# A nanobody against a family 25 carbohydrate-binding module

Target, a bacterial protein containing a family 25 carbohydrate-binding module (possibly one domain of it): MATVSFSSDWSHQQNGDIRSGERMRIEYATERLPHHRAERYGQRAWSILVHLRFHPSLQGGTGDVSSGACEVDVPANTSQIELWFHNTDHTGGSSWDSRYGQNYWLDVKTAG

Starting nanobody (VHH): EVQLVESGGGLVQAGGSLRLSCVASGITIKNPVLAWYRQPPGNERDWVATILLSKTYYADSVKGRFTVSRDNAKNTLYLQMNSLEPEDTATYYCWDYHDRIWGQGTLVTVSS

This is the structural model for those sequences.
Amino acid sequence: MATVSFSSDWSHQQNGDIRSGERMRIEYATERLPHHRAERYGQRAWSILVHLRFHPSLQGGTGDVSSGACEVDVPANTSQIELWFHNTDHTGGSSWDSRYGQNYWLDVKTAG
Amino acid sequence: EVQLVESGGGLVQAGGSLRLSCVASGITIKNPVLAWYRQPPGNERDWVATILLSKTYYADSVKGRFTVSRDNAKNTLYLQMNSLEPEDTATYYCWDYHDRIWGQGTLVTVSS
Repeated sequence: MATVSFSSDWSHQQNGDIRSGERMRIEYATERLPHHRAERYGQRAWSILVHLRFHPSLQGGTGDVSSGACEVDVPANTSQIELWFHNTDHTGGSSWDSRYGQNYWLDVKTAG
Repeated sequence: EVQLVESGGGLVQAGGSLRLSCVASGITIKNPVLAWYRQPPGNERDWVATILLSKTYYADSVKGRFTVSRDNAKNTLYLQMNSLEPEDTATYYCWDYHDRIWGQGTLVTVSS
């Protein structure tokens, strides 16, 4: 399973080829988005999400990386993945890791 | 094109109920992150409720009175509003965190 790791030093690394029709793993150092760390009734009241857009279909996806990682499905008709990260306190507060709106772009290999 | 369209607003007496709908078109989101906001006349837009994957979150002012839900087959977000009060008077907007788009709004007026 291909893995893309977003590290605390603001770098990212890919291990393995991402392939359409397969799953991939996204690892995310949560200190990259430290701004919304609310607690309510002694419980965590914040999330960090990865948002994905699969090209060329423009199908969307969302994963929860609040624990540091998630797995997502890569649709069969995908040649590139556009992704970005979103930190929320569940009350409308938001911070974004999107490379100033450029987002992150990953190449996808097809089975055919 | 991607659009969010709210409906179901209107004039209602205090203590009454309304159900708002937000229909998304031009996109399909496997795990959407959607919210309701409201803007009282002459005021800023306030957060009301969020559906984040399978979890729901509410502003304190609406807990126990409002329920957010969705129907993925219809690509629709709902807000059930019960025990309406005059301070609930506002234009209600849906917000899509993934595509960062607002709907055009639906007006709710609660008379005393």

The site spans target strands bearing L49, H51, R53, the stretch L58–D64, W84, H86, T88, S94 and W96, together with a loop carrying H90, T91 and G92. Numbering runs sequentially along each chain rather than following an antibody scheme. All structures are modeled, and every statement about binding is a prediction from the modeled interface, not a measurement.

At the outset, the nanobody's CDR1 and CDR2 meet target L49, H51, T62 and H90, while its framework W47 lies against the H90 loop. CDR3 reaches target H51, R53, W84, H86 and W96. Each mutant is made from, and compared with, the working design, the best one so far.

## The H90 loop and the strands beneath CDR3

T50L, in CDR2, is predicted to bind more tightly. Threonine has no steady partner, whereas the longer, nonpolar leucine rests against target H90, which plausibly explains the gain. The mutant becomes the working design, despite losing a backbone hydrogen bond between binder N31 and target T62.

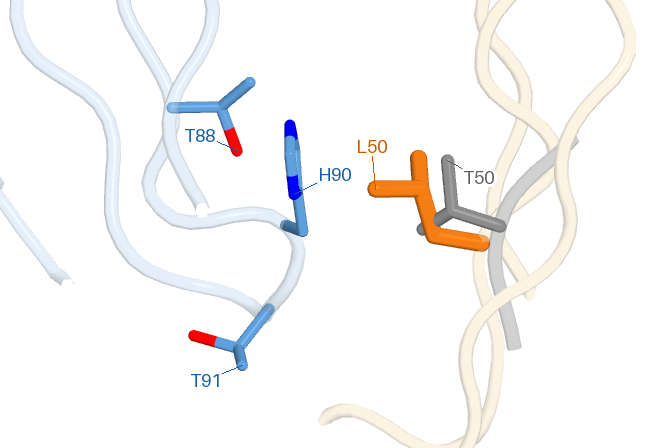
T50L beside target T88, H90 and T91, with the old side chain gray, the new one orange and target residues blue. Dashes in these pictures mark polar contacts in a single prediction; some don't hold up in repeat predictions, and the text doesn't count them.

With H98N in CDR3, predicted affinity falls. Histidine lies against target H51 and W84 and hydrogen-bonds to the backbone of target L52 and G61. Asparagine trades these for a hydrogen bond to H51, and binder R100 gains one to target N103. In this setting, the exchange apparently does not repay the loss.

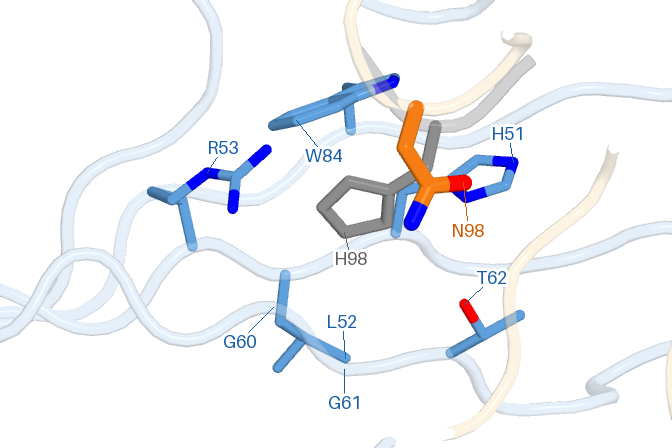
H98N with target H51, G61, T62 and W84.

H98Y with R100A is predicted to be severely damaging. The original side chains share target W84, and binder R100 also covers target W96. Tyrosine may crowd the site while alanine leaves the tryptophans bare, but the mutant cannot be placed reliably and neither substitution can be blamed alone.

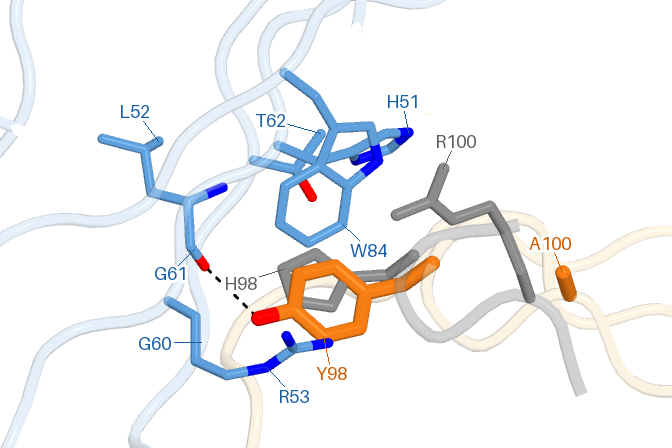
H98Y and R100A in the region of target H51, R53 and W84.

For R100W, the predicted effect is negative. Arginine offers target W84 and W96 a long chain and a flat, charged tip, both well suited to aromatic faces. Tryptophan could suit them too, but here it yields no dependable model, so the contacts do not explain the result.

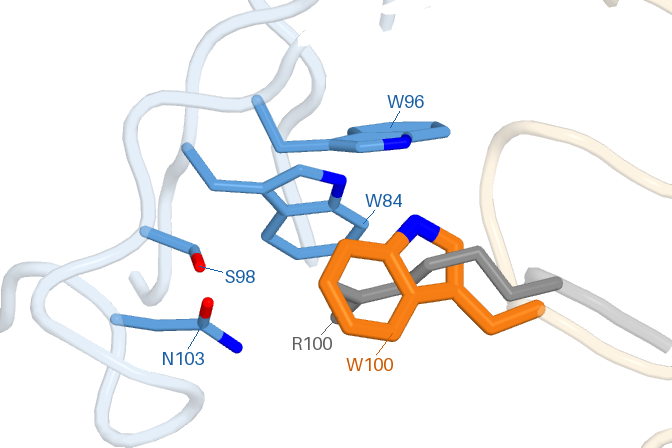
R100W near target W84, W96 and N103.

L50R is predicted to bind far more weakly. A long, charged side chain replaces the leucine touching target H90. The new arrangement is uncertain, though arginine may be hard to accommodate and costly to strip of water there.

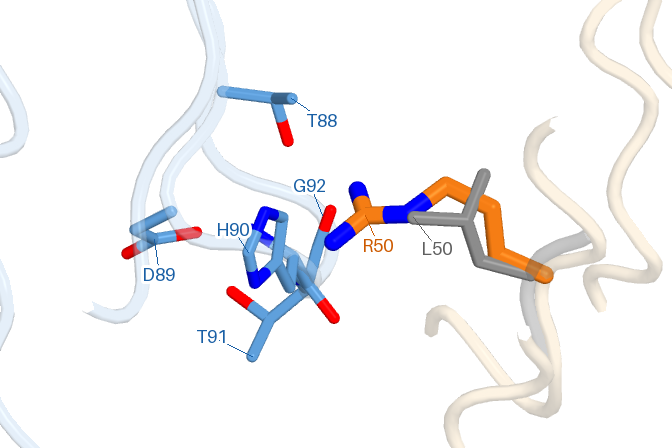
L50R laid onto the earlier design's pose, beside target T88, D89 and H90.

Predicted affinity drops with Y97M. The CDR3 tyrosine contacts both target H86 and W96. Methionine is hydrophobic but flexible and lacks a flat ring, so shape may matter here, although its own position is unresolved.

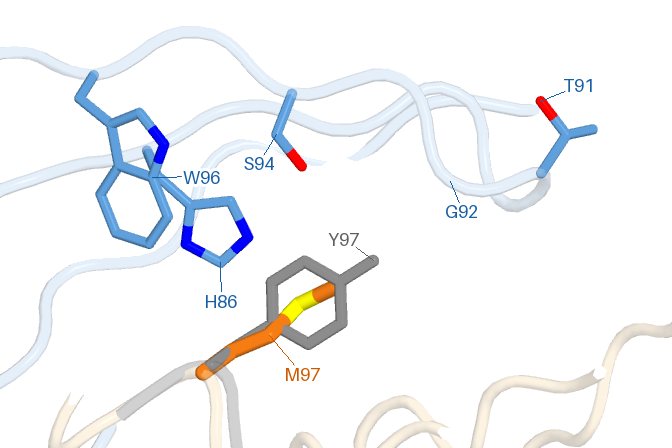
Y97M with target H86, S94 and W96.

## CDR2 and CDR3 across the binding face

L53F, Y57V, D99T and R100K together have a strongly negative predicted effect. Binder L53 only grazes the target, but Y57 meets target H90, D99 forms a salt bridge with target R53, and R100 lies on the tryptophans. The mutant gives up a ring, a negative charge and arginine's flat tip at once. With no trustworthy model, their shares cannot be separated.

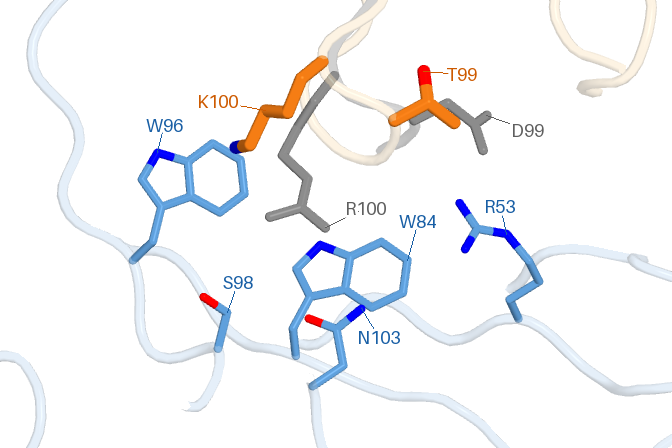
R100K and D99T laid onto the earlier design's pose, near target R53, W84 and W96.

The pair L50N and Y97N is predicted to bind much more weakly. Small polar amides replace the leucine at target H90 and the tyrosine at target H86 and W96. Poorer coverage of these rings is a reasonable inference, though the mutant's placement is unclear.

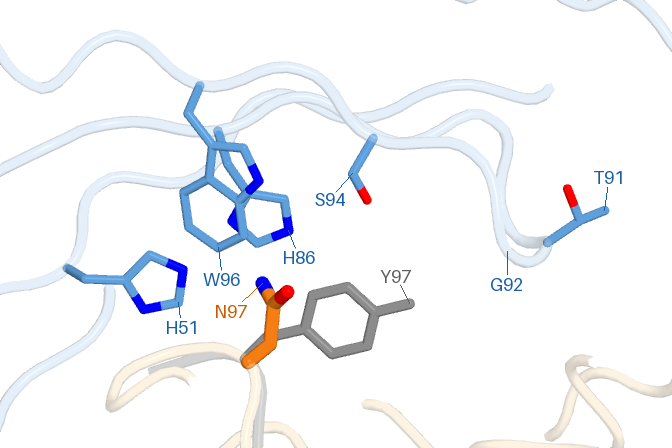
Y97N laid onto the earlier design's pose, among target H86, S94 and W96.

R100L is predicted to be damaging. Leucine is shorter than arginine and has no flat group to present to target W84 and W96. No firm binding geometry emerges, but hydrophobicity alone seems insufficient at this position.

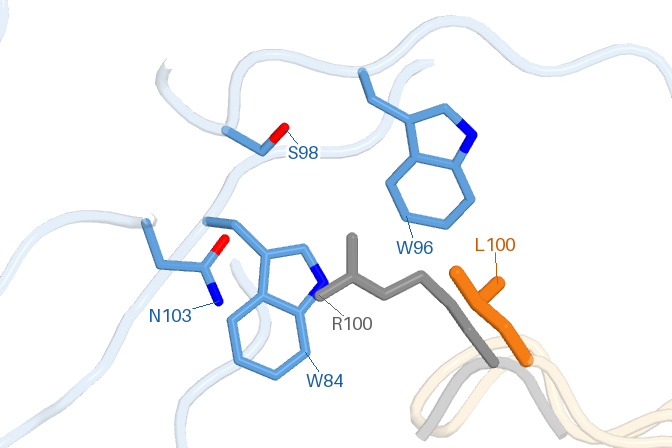
R100L facing target W84 and W96.

When L52Q is combined with D99Y, predicted affinity falls sharply. Binder L52 makes a nonpolar contact with target L49, which glutamine would match less well, and tyrosine cannot supply the charge that pairs with target R53. Either could contribute, and the model is too uncertain to decide. None of these mutants displaces the working design, which still carries only T50L.

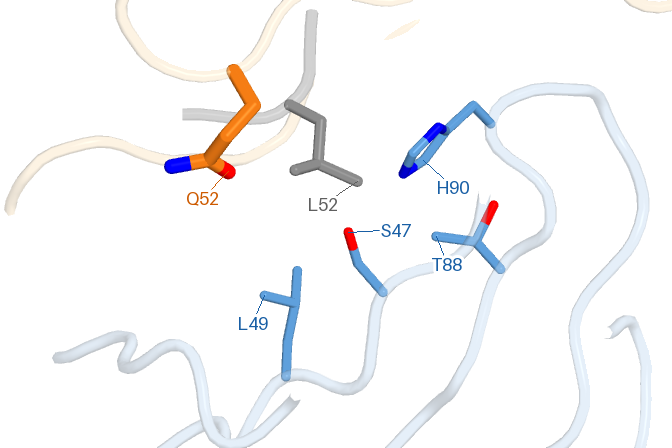
L52Q laid onto the earlier design's pose, near target L49, T88 and H90.

## The G60–T62 strand and its neighbors

N31Q, P32Y, L52I and L53F together are predicted to bind far more tightly. In CDR1, Q31 makes a backbone hydrogen bond to target T62, which asparagine was only brushing. Y32 settles against target G60, where proline had no lasting contact. Glycine has no side chain, so it leaves the backbone open to a flat ring.

In CDR2, I52 preserves the contact with target L49, and F53 turns a glancing approach into packing against target T62. Binder V33 also reaches target H86, and binder Y37 hydrogen-bonds to the backbone of target G92. Fuller coverage of the strand may underlie the gain, but no single substitution can claim it. All four enter the working design.

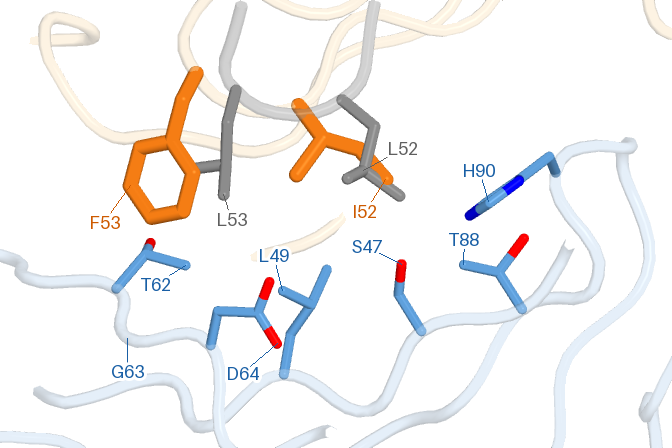
L52I and L53F beside target L49, T62, G63 and D64.

Y97F with D99Y is predicted to bind more weakly. Phenylalanine retains the contacts with target H86 and W96. Y99 lies against target R53 and hydrogen-bonds to the backbone of target L58, but the salt bridge is gone. Binder H98 and R100 gain contacts with target R53 and W84, respectively, while binder V33 leaves target H86. The lost charge pair is a plausible cause, although the missing hydroxyl at position 97 is not tested separately.

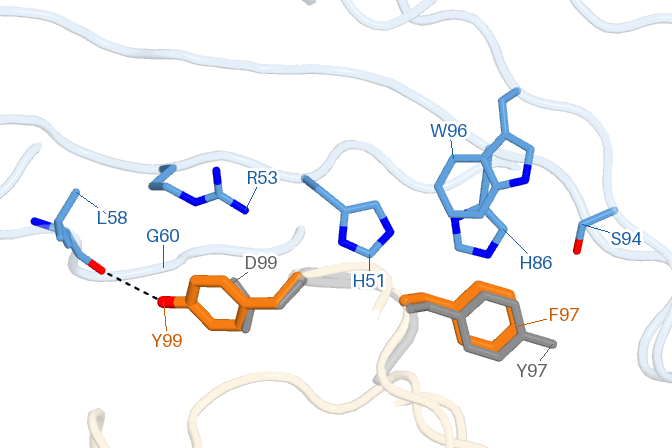
Y97F and D99Y with target R53, L58, H86 and W96.

The set Q31N, L50T, F53L and K55L is predicted to be highly damaging. Binder N31 and L53 still engage target T62, and position 55 has no stable contact before or after. T50, however, leaves target H90. Binder V33 also loses target L49 and H86, and binder Y37 loses its bond to target G92, while binder H98 gains one to target H51. Thinner packing probably contributes, with the blame shared among the substitutions in unknown proportions.

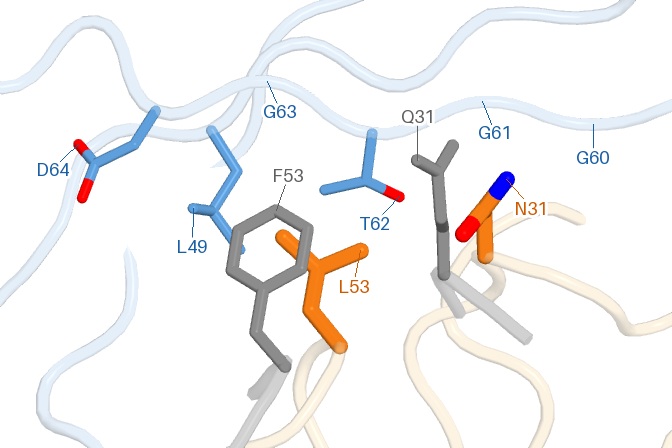
Q31N and F53L along target G60 to D64.

Predicted affinity declines steeply for L50R with I52S. Both substitutions remove nonpolar side chains, one meeting target H90 and the other target L49. The mutant has no well-defined fit. L50R alone was already strongly unfavorable in the predictions, so little can be concluded about serine.

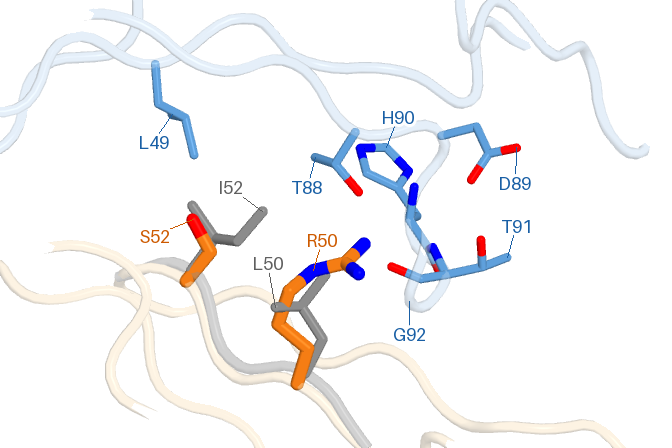
L50R and I52S laid onto the earlier design's pose, near target L49, T88 and H90.

Y32Q, L50I, F53L and Y97Q have a large negative predicted effect. Aromatic rings are removed from target G60, T62, H86 and W96, and the side chain at target H90 changes its branching. The resulting complex cannot be modeled with confidence, and whether isoleucine alone would serve at position 50 remains open.

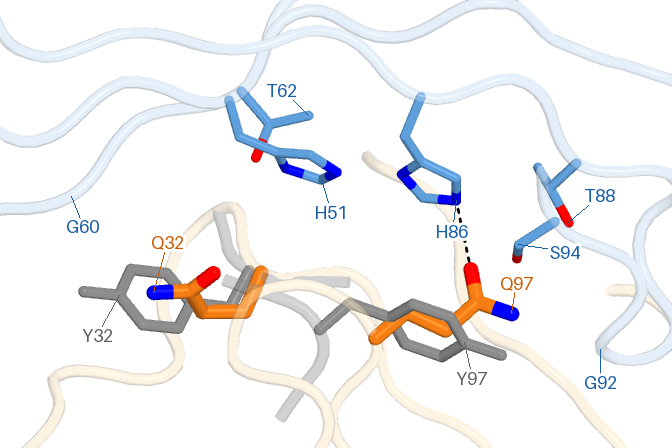
Y97Q and Y32Q in the region of target G60, T62 and H86.

## Around H51, W84 and W96

With H98N and R100W together, predicted affinity rises. Histidine sits among target H51, L52, G60 and W84, bonding to the L52 backbone. The smaller asparagine stays against H51 and hydrogen-bonds to it, to target T62 and to the backbone of target G61, while its own backbone bonds to target R53. W100 covers both W84 and W96, where arginine in the working design touches only W96.

CDR1 contacts change too: binder T28 and Y32 hydrogen-bond to target Q59, and Y32 also bonds to the G60 backbone. Binder V33 loses target L49 and H86, and binder Y37 loses target G92.

Each substitution alone lowered predicted affinity earlier. They may be complementary, with asparagine vacating W84 and tryptophan taking it over, but the intervening CDR1 and CDR2 changes could also matter. Both join the working design.

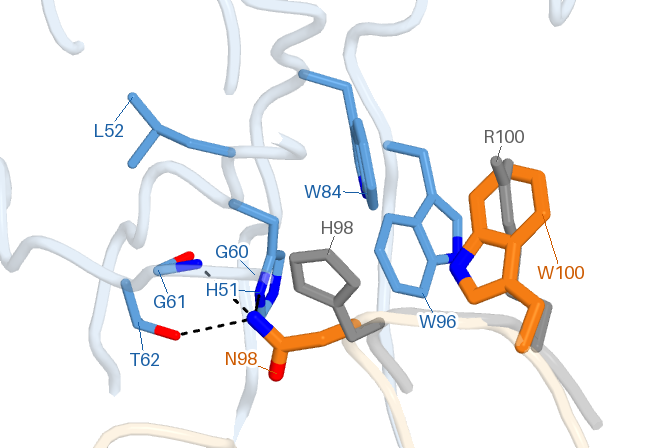
H98N and R100W among target H51, G61, T62, W84 and W96.

L50T with W100R is predicted to bind much more weakly. Threonine loses the contact with target H90, and arginine keeps target W96 but not W84. The hydrogen bond from binder Y32 to target Q59 also disappears. Uncovering two target rings could account for the decline, and the working design keeps L50 and W100.

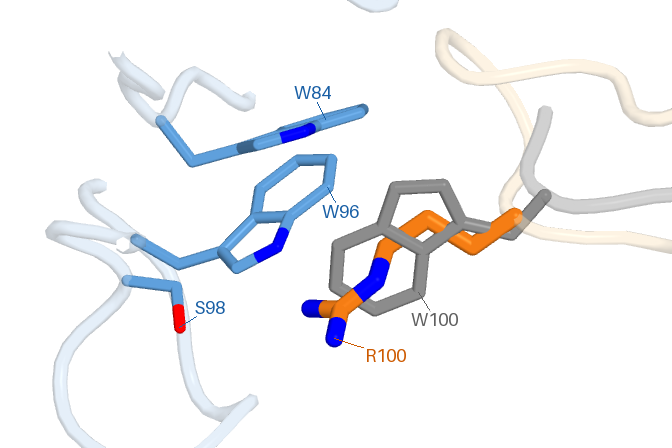
W100R beside target W84, W96 and S98.

## What the target asks of a binder

The best design carries N31Q, P32Y, T50L, L52I, L53F, H98N and R100W. Its interface is modeled with confidence, and it is predicted to bind far more tightly than the starting nanobody.

Final sequence: EVQLVESGGGLVQAGGSLRLSCVASGITIKQYVLAWYRQPPGNERDWVALIIFSKTYYADSVKGRFTVSRDNAKNTLYLQMNSLEPEDTATYYCWDYNDWIWGQGTLVTVSS

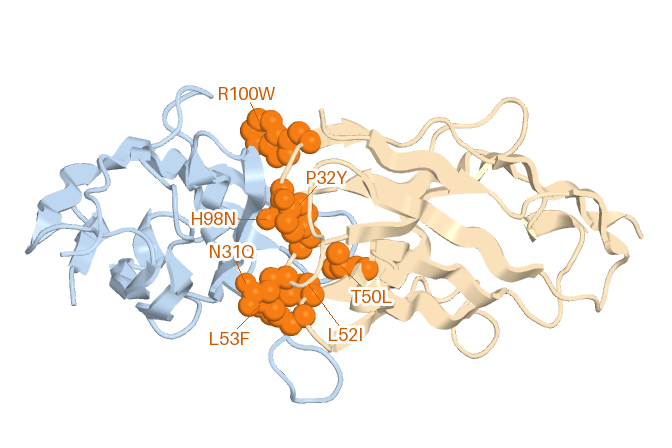
The final complex, with the target pale blue, the binder pale orange and side chains that differ from the start as orange spheres.

The predictions favor covering the target's exposed rings. Leucine at binder position 50, alongside W47 and Y57, serves the H90 loop, and an aromatic residue at 97 spans target H86 and W96. They also favor a nonpolar side chain at 52 against target L49 and, as part of a group of changes, rings at 32 and 53 over target G60 and T62.

Polar contacts complete the fit. The preferred design has D99 paired with target R53, and the backbones of T28 and Q31 bonded to target Q59 and T62. Positions 98 and 100 are best chosen together: N98 hydrogen-bonds around target H51 while W100 covers target W84 and W96.

The predictions argue against charged or small polar residues at 50, nonaromatic residues at 97, leucine at 100, and N98 or W100 introduced alone. Polar residues at 52 and loss of the charge at 99 also look unfavorable, though that evidence comes only from combined substitutions.